The binder covers two patches on large ribosomal subunit protein bL12 from Azobacteroides pseudotrichonymphae genomovar. CFP2. One is a largely hydrophobic stretch along the target's N-terminal helices. The other lies further along the chain, where exposed leucines sit among lysines beside a polar loop. All structures and outcomes here are computed rather than measured, with effects on binding judged from models of the complex.

Target sequence: MADLKAFAEQLVNLTIKEVSELTEILKTEYGIELATSSSVATGVSTSVVEVREEKTSFDLILKGVGTNKLAIVKLVKELTGLGLKEAKGIVDNAPAPLKEGITRNEAETLKKSLEEAGAEIDIR

Starting binder, a three-helix minibinder of 84 residues: SNSYEEEQAAIMRVLEVVIQLENLLNFIIENGAPAKIVRRFLSILRKSHALFDGIDHEEIRIAEEFLDEIIERAEEFLEELESQ

Predicted complex (target, then binder):
Amino acid sequence: MADLKAFAEQLVNLTIKEVSELTEILKTEYGIELATSSSVATGVSTSVVEVREEKTSFDLILKGVGTNKLAIVKLVKELTGLGLKEAKGIVDNAPAPLKEGITRNEAETLKKSLEEAGAEIDIR
Amino acid sequence: SNSYEEEQAAIMRVLEVVIQLENLLNFIIENGAPAKIVRRFLSILRKSHALFDGIDHEEIRIAEEFLDEIIERAEEFLEELESQ
Repeated sequence: MADLKAFAEQLVNLTIKEVSELTEILKTEYGIELATSSSVATGVSTSVVEVREEKTSFDLILKGVGTNKLAIVKLVKELTGLGLKEAKGIVDNAPAPLKEGITRNEAETLKKSLEEAGAEIDIR
Repeated sequence: SNSYEEEQAAIMRVLEVVIQLENLLNFIIENGAPAKIVRRFLSILRKSHALFDGIDHEEIRIAEEFLDEIIERAEEFLEELESQ
């Protein structure tokens, strides 16, 4: 157990130092700068649509992944609570259910996050 | 917290590093960074990969597989740059 924590700290410390040095070289010598800010379009409609016979429990389906497979695996691991191997398996075998029996608002929020990382999501 | 939670937190930190490295690779390729930069990035990747040696944990081996893919992509890009 302590071995994994120490390993993770070594890896983080190495990459913080080395990546920081590399990004500085990119900026100063080549004029290339990583974009660090994300723009979130937040035009939230306050309109509430009252639909009486509307489904109140939804399922989140991963239909496919984009070029950032690892980011999708991380998100799938976080939302399912599964191990990394299982999350990778879900991503590898898409289309697959990610989460079932959630509210519409939860499904839309998760869909947005996953689509921003490049996933294709269906809400049923 | 119990040892399972500490283990999962460590695994997540490792995955976040690998994701960061993948994002940097994508950025390098998209912006057409010169071979000097790609070689320096490969050095970082290989130093990082060396830290995985001797870690006997299934999920860490999966993270290592992701890092291997990143290294392969960086090597392919460097070969492409140097063959032009």

At the start, the binder's helix 1 spans both patches. Helix 2 lies against the N-terminal one, including target Phe7, Leu11 and Leu22, while helix 3 mainly meets target Leu70, Leu84 and the nearby lysines. Each round makes replacements in the working design, the best so far, and is compared with it.

## Round 1: N23Q

With N23Q in helix 1, predicted binding is stronger. Binder Asn23 has no lasting contact with the target, whereas the longer Gln23 just reaches target Asn68. Next door, binder Glu22 gains a hydrogen bond to the backbone of target Lys69, although binder Leu15 leaves target Lys74. The benefit may come from a better fit around the target loop. Gln23 enters the working design.

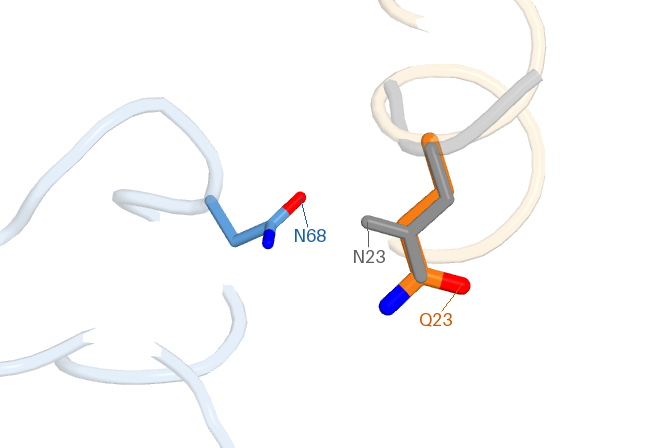
N23Q beside target Asn68, with the old side chain in gray, the new one in orange and target residues in blue. Dashes in these pictures mark polar contacts in a single prediction; the text follows the consensus of the predictions, so the two can differ.

## Round 2: R40G

R40G in helix 2 leaves predicted binding about the same. Binder Arg40 forms a salt bridge with target Glu21 and rests against target Leu22 and Ile25, and glycine keeps none of this. Elsewhere, binder Arg13 picks up target Val12 and binder Ile44 picks up target Val19. Either these compensate or the arginine contributes little. The working design keeps Arg40.

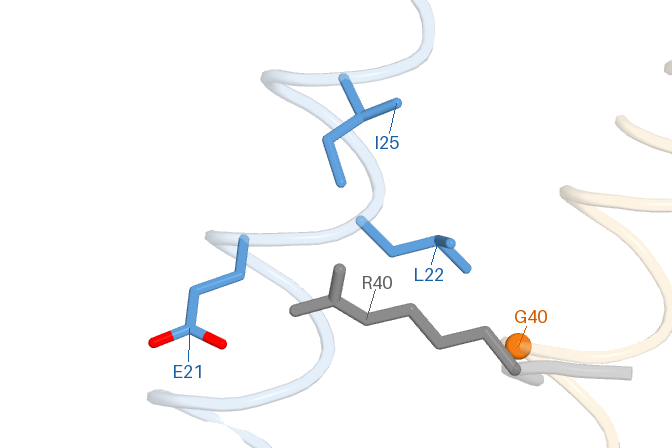
R40G with target Glu21, Leu22 and Ile25.

## Round 3: Q23N, F27V, S48A, A63I

Q23N, F27V, S48A and A63I go in together, and the modelled interface improves. In helix 3, Ile63 reaches target Leu84, where alanine has no stable contact. In helix 1, Val27 retains target Leu34 but gives up the phenylalanine's contacts with target Leu26, Ile32 and Glu33. Binder Asn23 and Ala48 only graze the target, and binder Gln8 loses its hydrogen bond to target Lys77.

Covering an exposed leucine with isoleucine is a plausible source of the gain, but no replacement is isolated. All four carry forward.

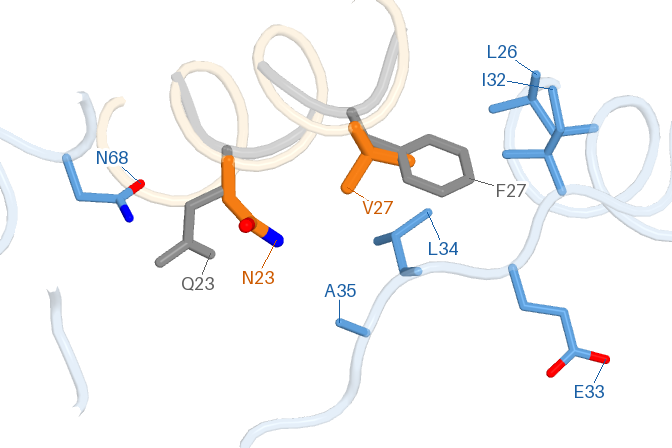
F27V and Q23N with target Leu26, Ile32, Glu33, Leu34 and Asn68.

## Round 4: V17A, A48L, F52R, I60L

Combining V17A, A48L, F52R and I60L makes predicted binding much weaker. Ala17 in helix 1 and Arg52 in helix 2 both lose target Leu11, though the larger binder Leu48 now presses against it. Binder Leu60 keeps the isoleucine's partners, and binder Glu58 loses its salt bridge with target Lys85. A charge beside target Phe7 and poorer cover of target Leu11 probably suit this hydrophobic patch badly. The set is dropped.

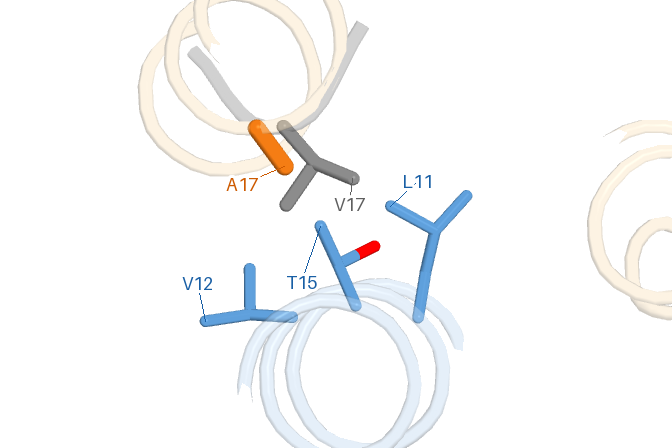
V17A with target Leu11, Val12 and Thr15.

## Round 5: N23Q, V27F, A33L, A48S

With N23Q, V27F, A33L and A48S, the design is more likely to bind, by the model. Binder Phe27 regains target Ile32, while binder Gln23 and Ser48 make only light contact. In the binder's first loop, Leu33 brushes target Leu26 and Ile32 much as alanine does, and nearby binder Lys36 gains a salt bridge with target Glu29.

All four join the working design. Since three undo changes from round 3, only Ile63 survives from that round.

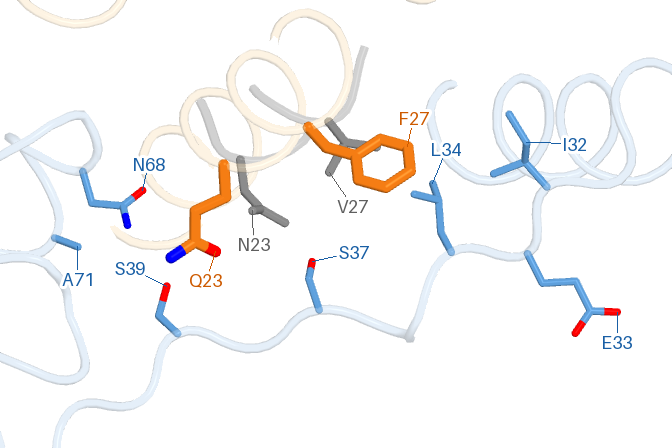
V27F and N23Q with target Ile32, Leu34, Asn68 and Ala71.

## Round 6: F66M

The modelled interface holds about level with F66M in helix 3. Like the phenylalanine, Met66 lies against target Leu70 and Lys88, but it trades target Lys69 for Val73 and Leu84. Binder Glu69 gains salt bridges to target Lys69 and Lys88, while binder Leu15 and Val18 lose target Leu70. A flexible hydrophobic side chain seems able to stand in for the ring. Phe66 stays.

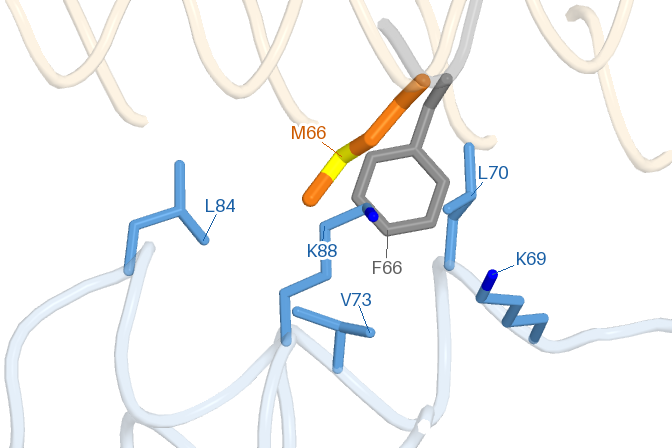
F66M among target Lys69, Leu70, Val73, Leu84 and Lys88.

## Round 7: E16Q, I19N, I55F, I60W

After E16Q, I19N, I55F and I60W, the modelled interface deteriorates sharply. In helix 1, Gln16 turns the salt bridge with target Lys74 into a hydrogen bond. Binder Asn19 loses that lysine and, despite bonding to the backbone of target Ala71, puts a polar group against target Leu70. The bulkier binder Phe55 and Trp60 reach target Leu4 as binder Ala10 and Ile11 lose it, which suggests crowding. Either region could be responsible, and nothing is kept.

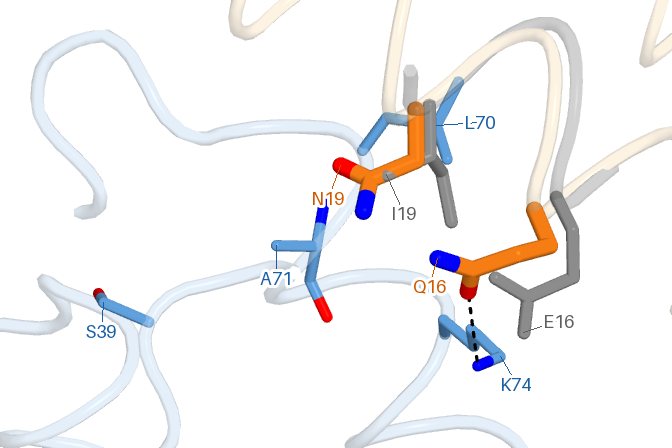
I19N and E16Q with target Leu70, Ala71 and Lys74.

## Round 8: L15V, I55W, E58D, I62K

L15V, I55W, E58D and I62K leave the design far less likely to bind, by the model. The binder shifts, and Val15 in helix 1 lacks the leucine's hold on target Leu70 and Lys74. In helix 3, Asp58 loses the salt bridge to target Lys85, and Lys62 comes away from target Leu84 and Lys85. Binder Trp55 spreads over the target's N-terminus. Shorter side chains and lysine facing lysine plausibly loosen the lysine-rich patch. The working design is unchanged.

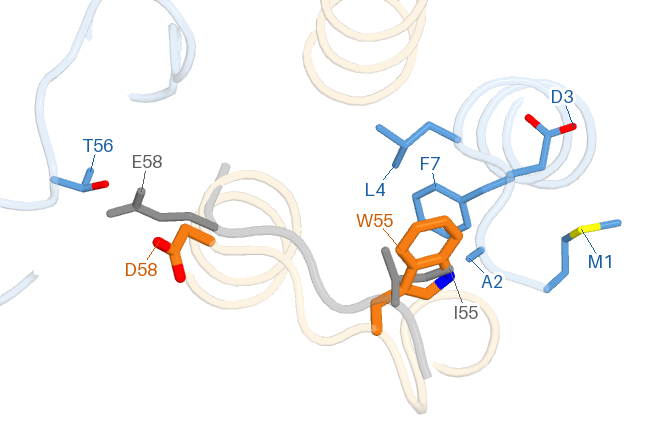
I55W and E58D with target Ala2, Asp3, Leu4 and Phe7, the old binder superimposed on the new pose.

## Round 9: Q23E

Predicted binding is weaker with Q23E alone. Binder Gln23 sits lightly by target Asn68 and Ala71, but Glu23 forms a salt bridge with target Lys85 in a shifted pose. Binder Met12, Leu15 and Glu16 all lose their packing against target Lys74. The new charge may favor a different placement of helix 1, which costs more than the salt bridge returns. Gln23 remains.

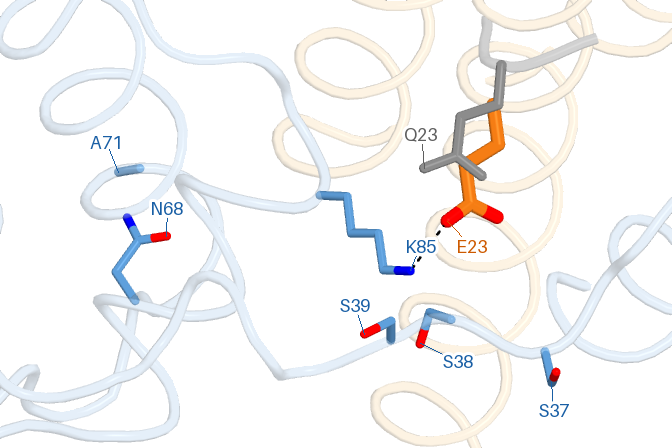
Q23E with target Asn68, Ala71 and Lys85.

## Round 10: V14M, V17W, E59V, F66D

By the model, V14M, V17W, E59V and F66D make the design much less likely to bind. The binder cannot be placed reliably, so its new contacts are unknown. In the working design, Val14 and Val17 fit around target Leu11, Glu59 bonds to the backbone of target Leu84, and Phe66 covers target Leu70. Added bulk at the valines and a charge in place of the ring are both suspects. None carries forward.

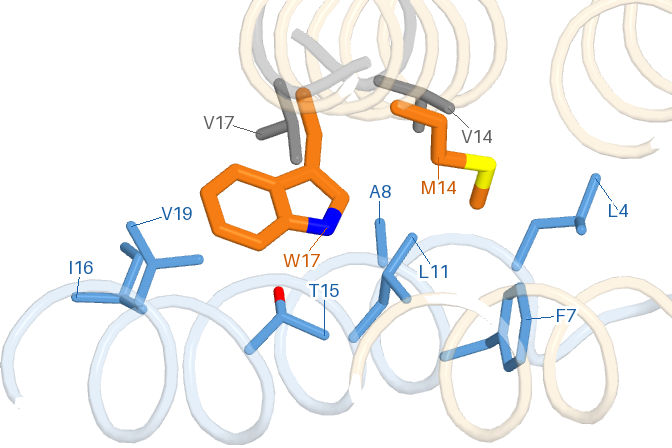
V17W and V14M with target Phe7, Ala8, Leu11 and Thr15.

## Round 11: V14A, E16D, N26D, R40E

The replacements V14A, E16D, N26D and R40E give much weaker predicted binding. Binder Ala14 only skims target Phe7 and Leu11, which valine contacts firmly. Binder Asp26 loses the hydrogen bonds to target Thr67 and Asn68, perhaps because it lacks asparagine's donor group. Binder Asp16 keeps the salt bridge to target Lys74, while binder Glu40 cannot form one with target Glu21. Round 2 suggests that this last loss is tolerable, though like charges could add repulsion. The set is discarded.

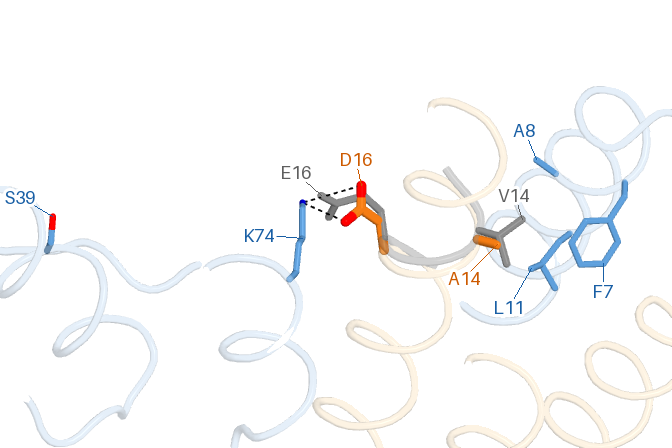
V14A and E16D with target Phe7, Ala8, Leu11 and Lys74.

## Round 12: E16Q

On its own, E16Q makes little difference to predicted binding. Binder Glu16 lies along target Lys74 and pairs with its charge, whereas Gln16 makes only glancing contact. The salt bridge therefore appears dispensable, and the decline in round 7 more likely comes from the other replacements or their combination. The working design retains Glu16.

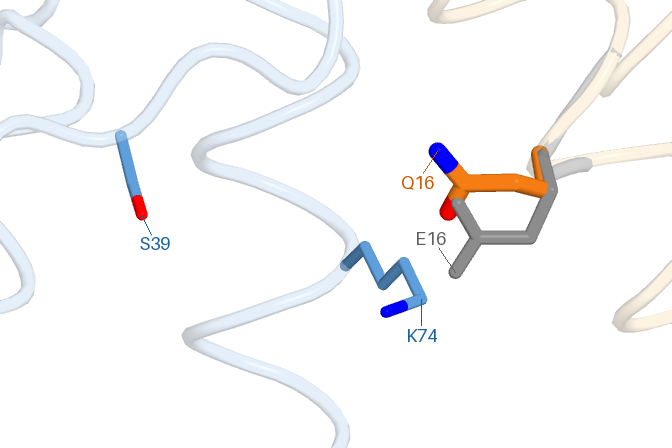
E16Q with target Ser39 and Lys74.

## Round 13: R13F, E16H, E22W, N26Q

Helix 1 takes R13F, E16H, E22W and N26Q, and the modelled interface deteriorates markedly. Binder Trp22 leans on target Thr67 but lacks the glutamate's hydrogen bonds to the backbone of target Lys69 and Leu70. Binder Gln26 loses target Thr67 and Asn68, while binder Phe13 and His16 make only faint contact. Given round 12, the lost hydrogen bonds are a likelier cause than the lost salt bridge at binder position 16. All four are set aside.

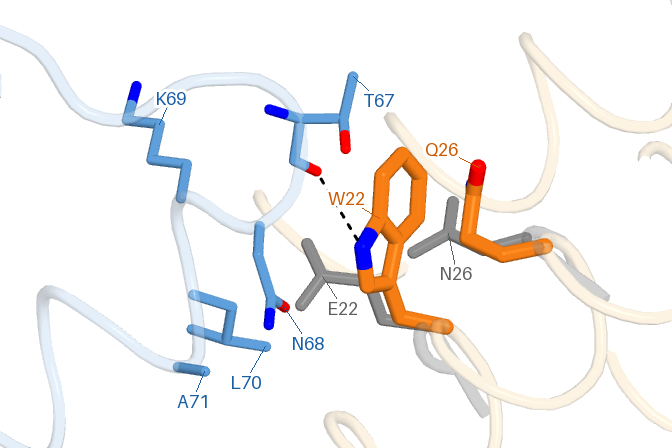
E22W and N26Q with target Thr67, Asn68, Lys69 and Leu70.

## Round 14: E7D, I19Y, I44S, I62V

Predicted binding becomes far weaker with E7D, I19Y, I44S and I62V. Binder Tyr19 keeps target Leu70 and Ala71 but loses Lys74. In helix 2, Ser44 bonds to target Glu18 but gives up the isoleucine's contact with target Leu22. Binder Asp7 and Val62 keep their predecessors' partners. New salt bridges from helix 3 to target Lys69 and Lys88 apparently fail to make up for the lost packing. The working design stands.

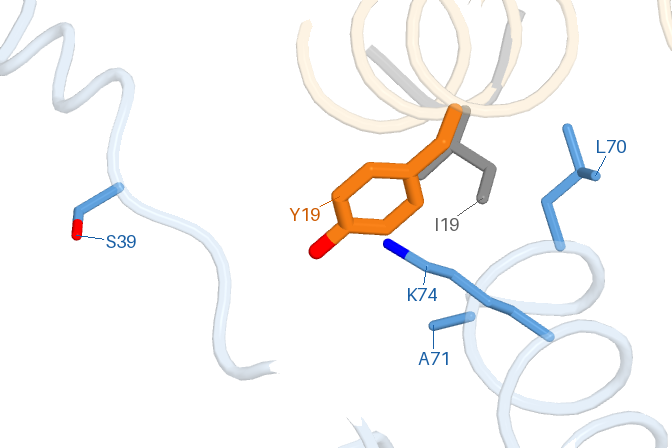
I19Y with target Leu70, Ala71 and Lys74.

## Round 15: L24H, L51F, E59F, E65I

A design with L24H, L51F, E59F and E65I is less likely to bind, by the model. The pose moves, and binder Phe59 meets target Leu70 in place of the glutamate's backbone hydrogen bond to target Leu84. Binder His24 and Phe51 keep their hydrophobic partners, and binder Ile65 hardly reaches the target. Binder Ala10 and Ile11 lose target Leu4. The contacts do not reveal which replacement drives the move, and none is retained.

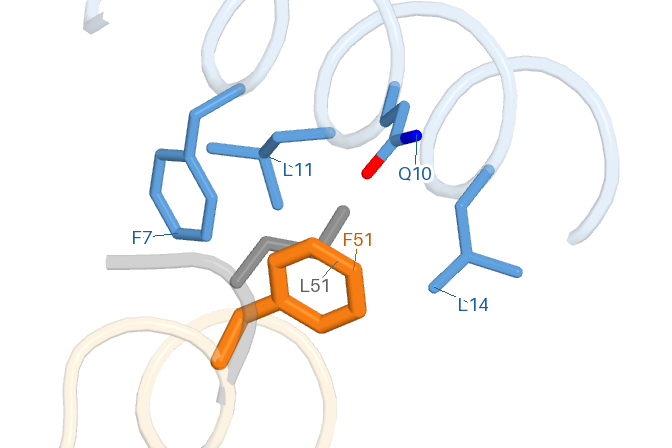
L51F with target Phe7, Gln10, Leu11 and Leu14.

## Round 16: L33V, L51I, I55L, I63M

With L33V, L51I, I55L and I63M, the modelled interface deteriorates greatly. Binder Ile51 and Met63 keep the same partners, binder Val33 settles against target Leu26, and binder Leu55 adds target Asp3 and Leu4. Binder His57 loses target Leu4, and binder Glu16 no longer lies along target Lys74. These modest changes do not explain so large a decline, though side-chain shape may matter. The set is not adopted.

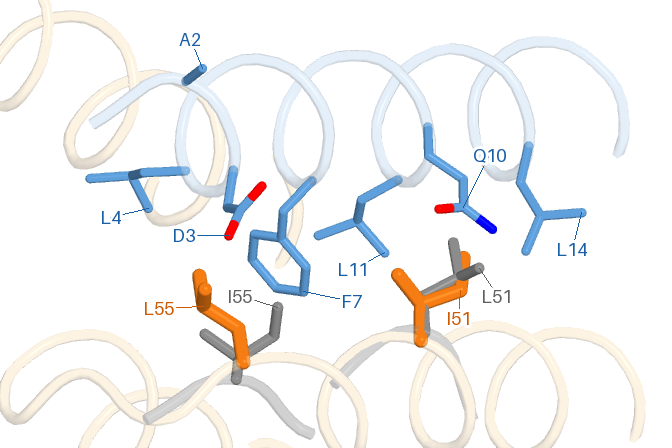
L51I and I55L with target Asp3, Leu4, Phe7, Gln10, Leu11 and Leu14.

## Round 17: R40H

R40H leaves the design about as likely to bind, by the model. Binder His40 stays against target Leu22 but lacks the arginine's salt bridge with target Glu21. As with glycine in round 2, that charge pair seems to add little. Arg40 stays in the working design.

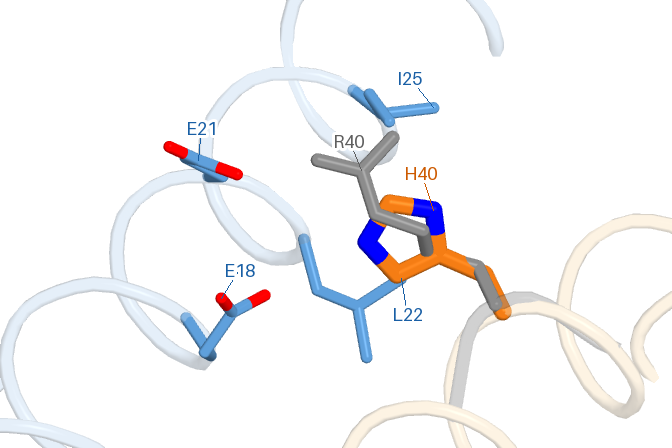
R40H with target Glu18, Glu21, Leu22 and Ile25.

## What the predictions favor

The best design overall is that of round 5, which differs from the start by N23Q, A33L and A63I. Its predicted binding is much stronger than the start's, and its interface is modelled with confidence.

Final sequence: SNSYEEEQAAIMRVLEVVIQLEQLLNFIIENGLPAKIVRRFLSILRKSHALFDGIDHEEIRIIEEFLDEIIERAEEFLEELESQ

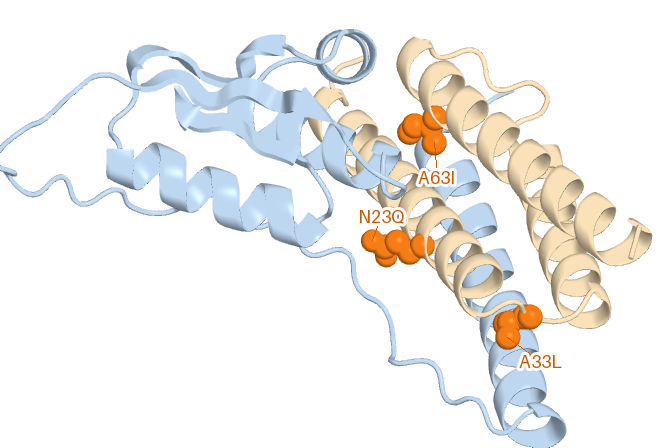
The whole final complex, with the target in pale blue, the binder in pale orange and side chains that differ from the start as orange spheres.

The predictions favor hydrophobic cover of both patches. On the N-terminal one, binder Val14, Val17, Leu51, Phe52, Ile55 and Ile60 surround target Phe7 and Leu11, while binder Ile37, Phe41 and Ile44 cover target Leu22. On the other, binder Leu15, Val18 and Ile19 meet target Leu70, joined by phenylalanine or methionine at binder position 66, and binder Ile62 and Ile63 meet target Leu84.

Among polar residues, the favored design uses binder Glu22, Asn26 and Glu59 for hydrogen bonds to the target backbone. At binder position 23, glutamine fares better than asparagine or glutamate in single replacements. The salt bridges from binder positions 16 and 40 each appear optional.

The predictions disfavor a negative charge at binder position 23, along with sets of replacements that shrink the central hydrophobic residues, make them polar, crowd them with large rings or break the hydrogen bonds around target Thr67 to Leu70. Because those changes come in groups, the warning applies more firmly to regions than to single positions. Even swaps among hydrophobic residues can be costly, so the modelled preference is for side chains that match this surface in shape as well as chemistry.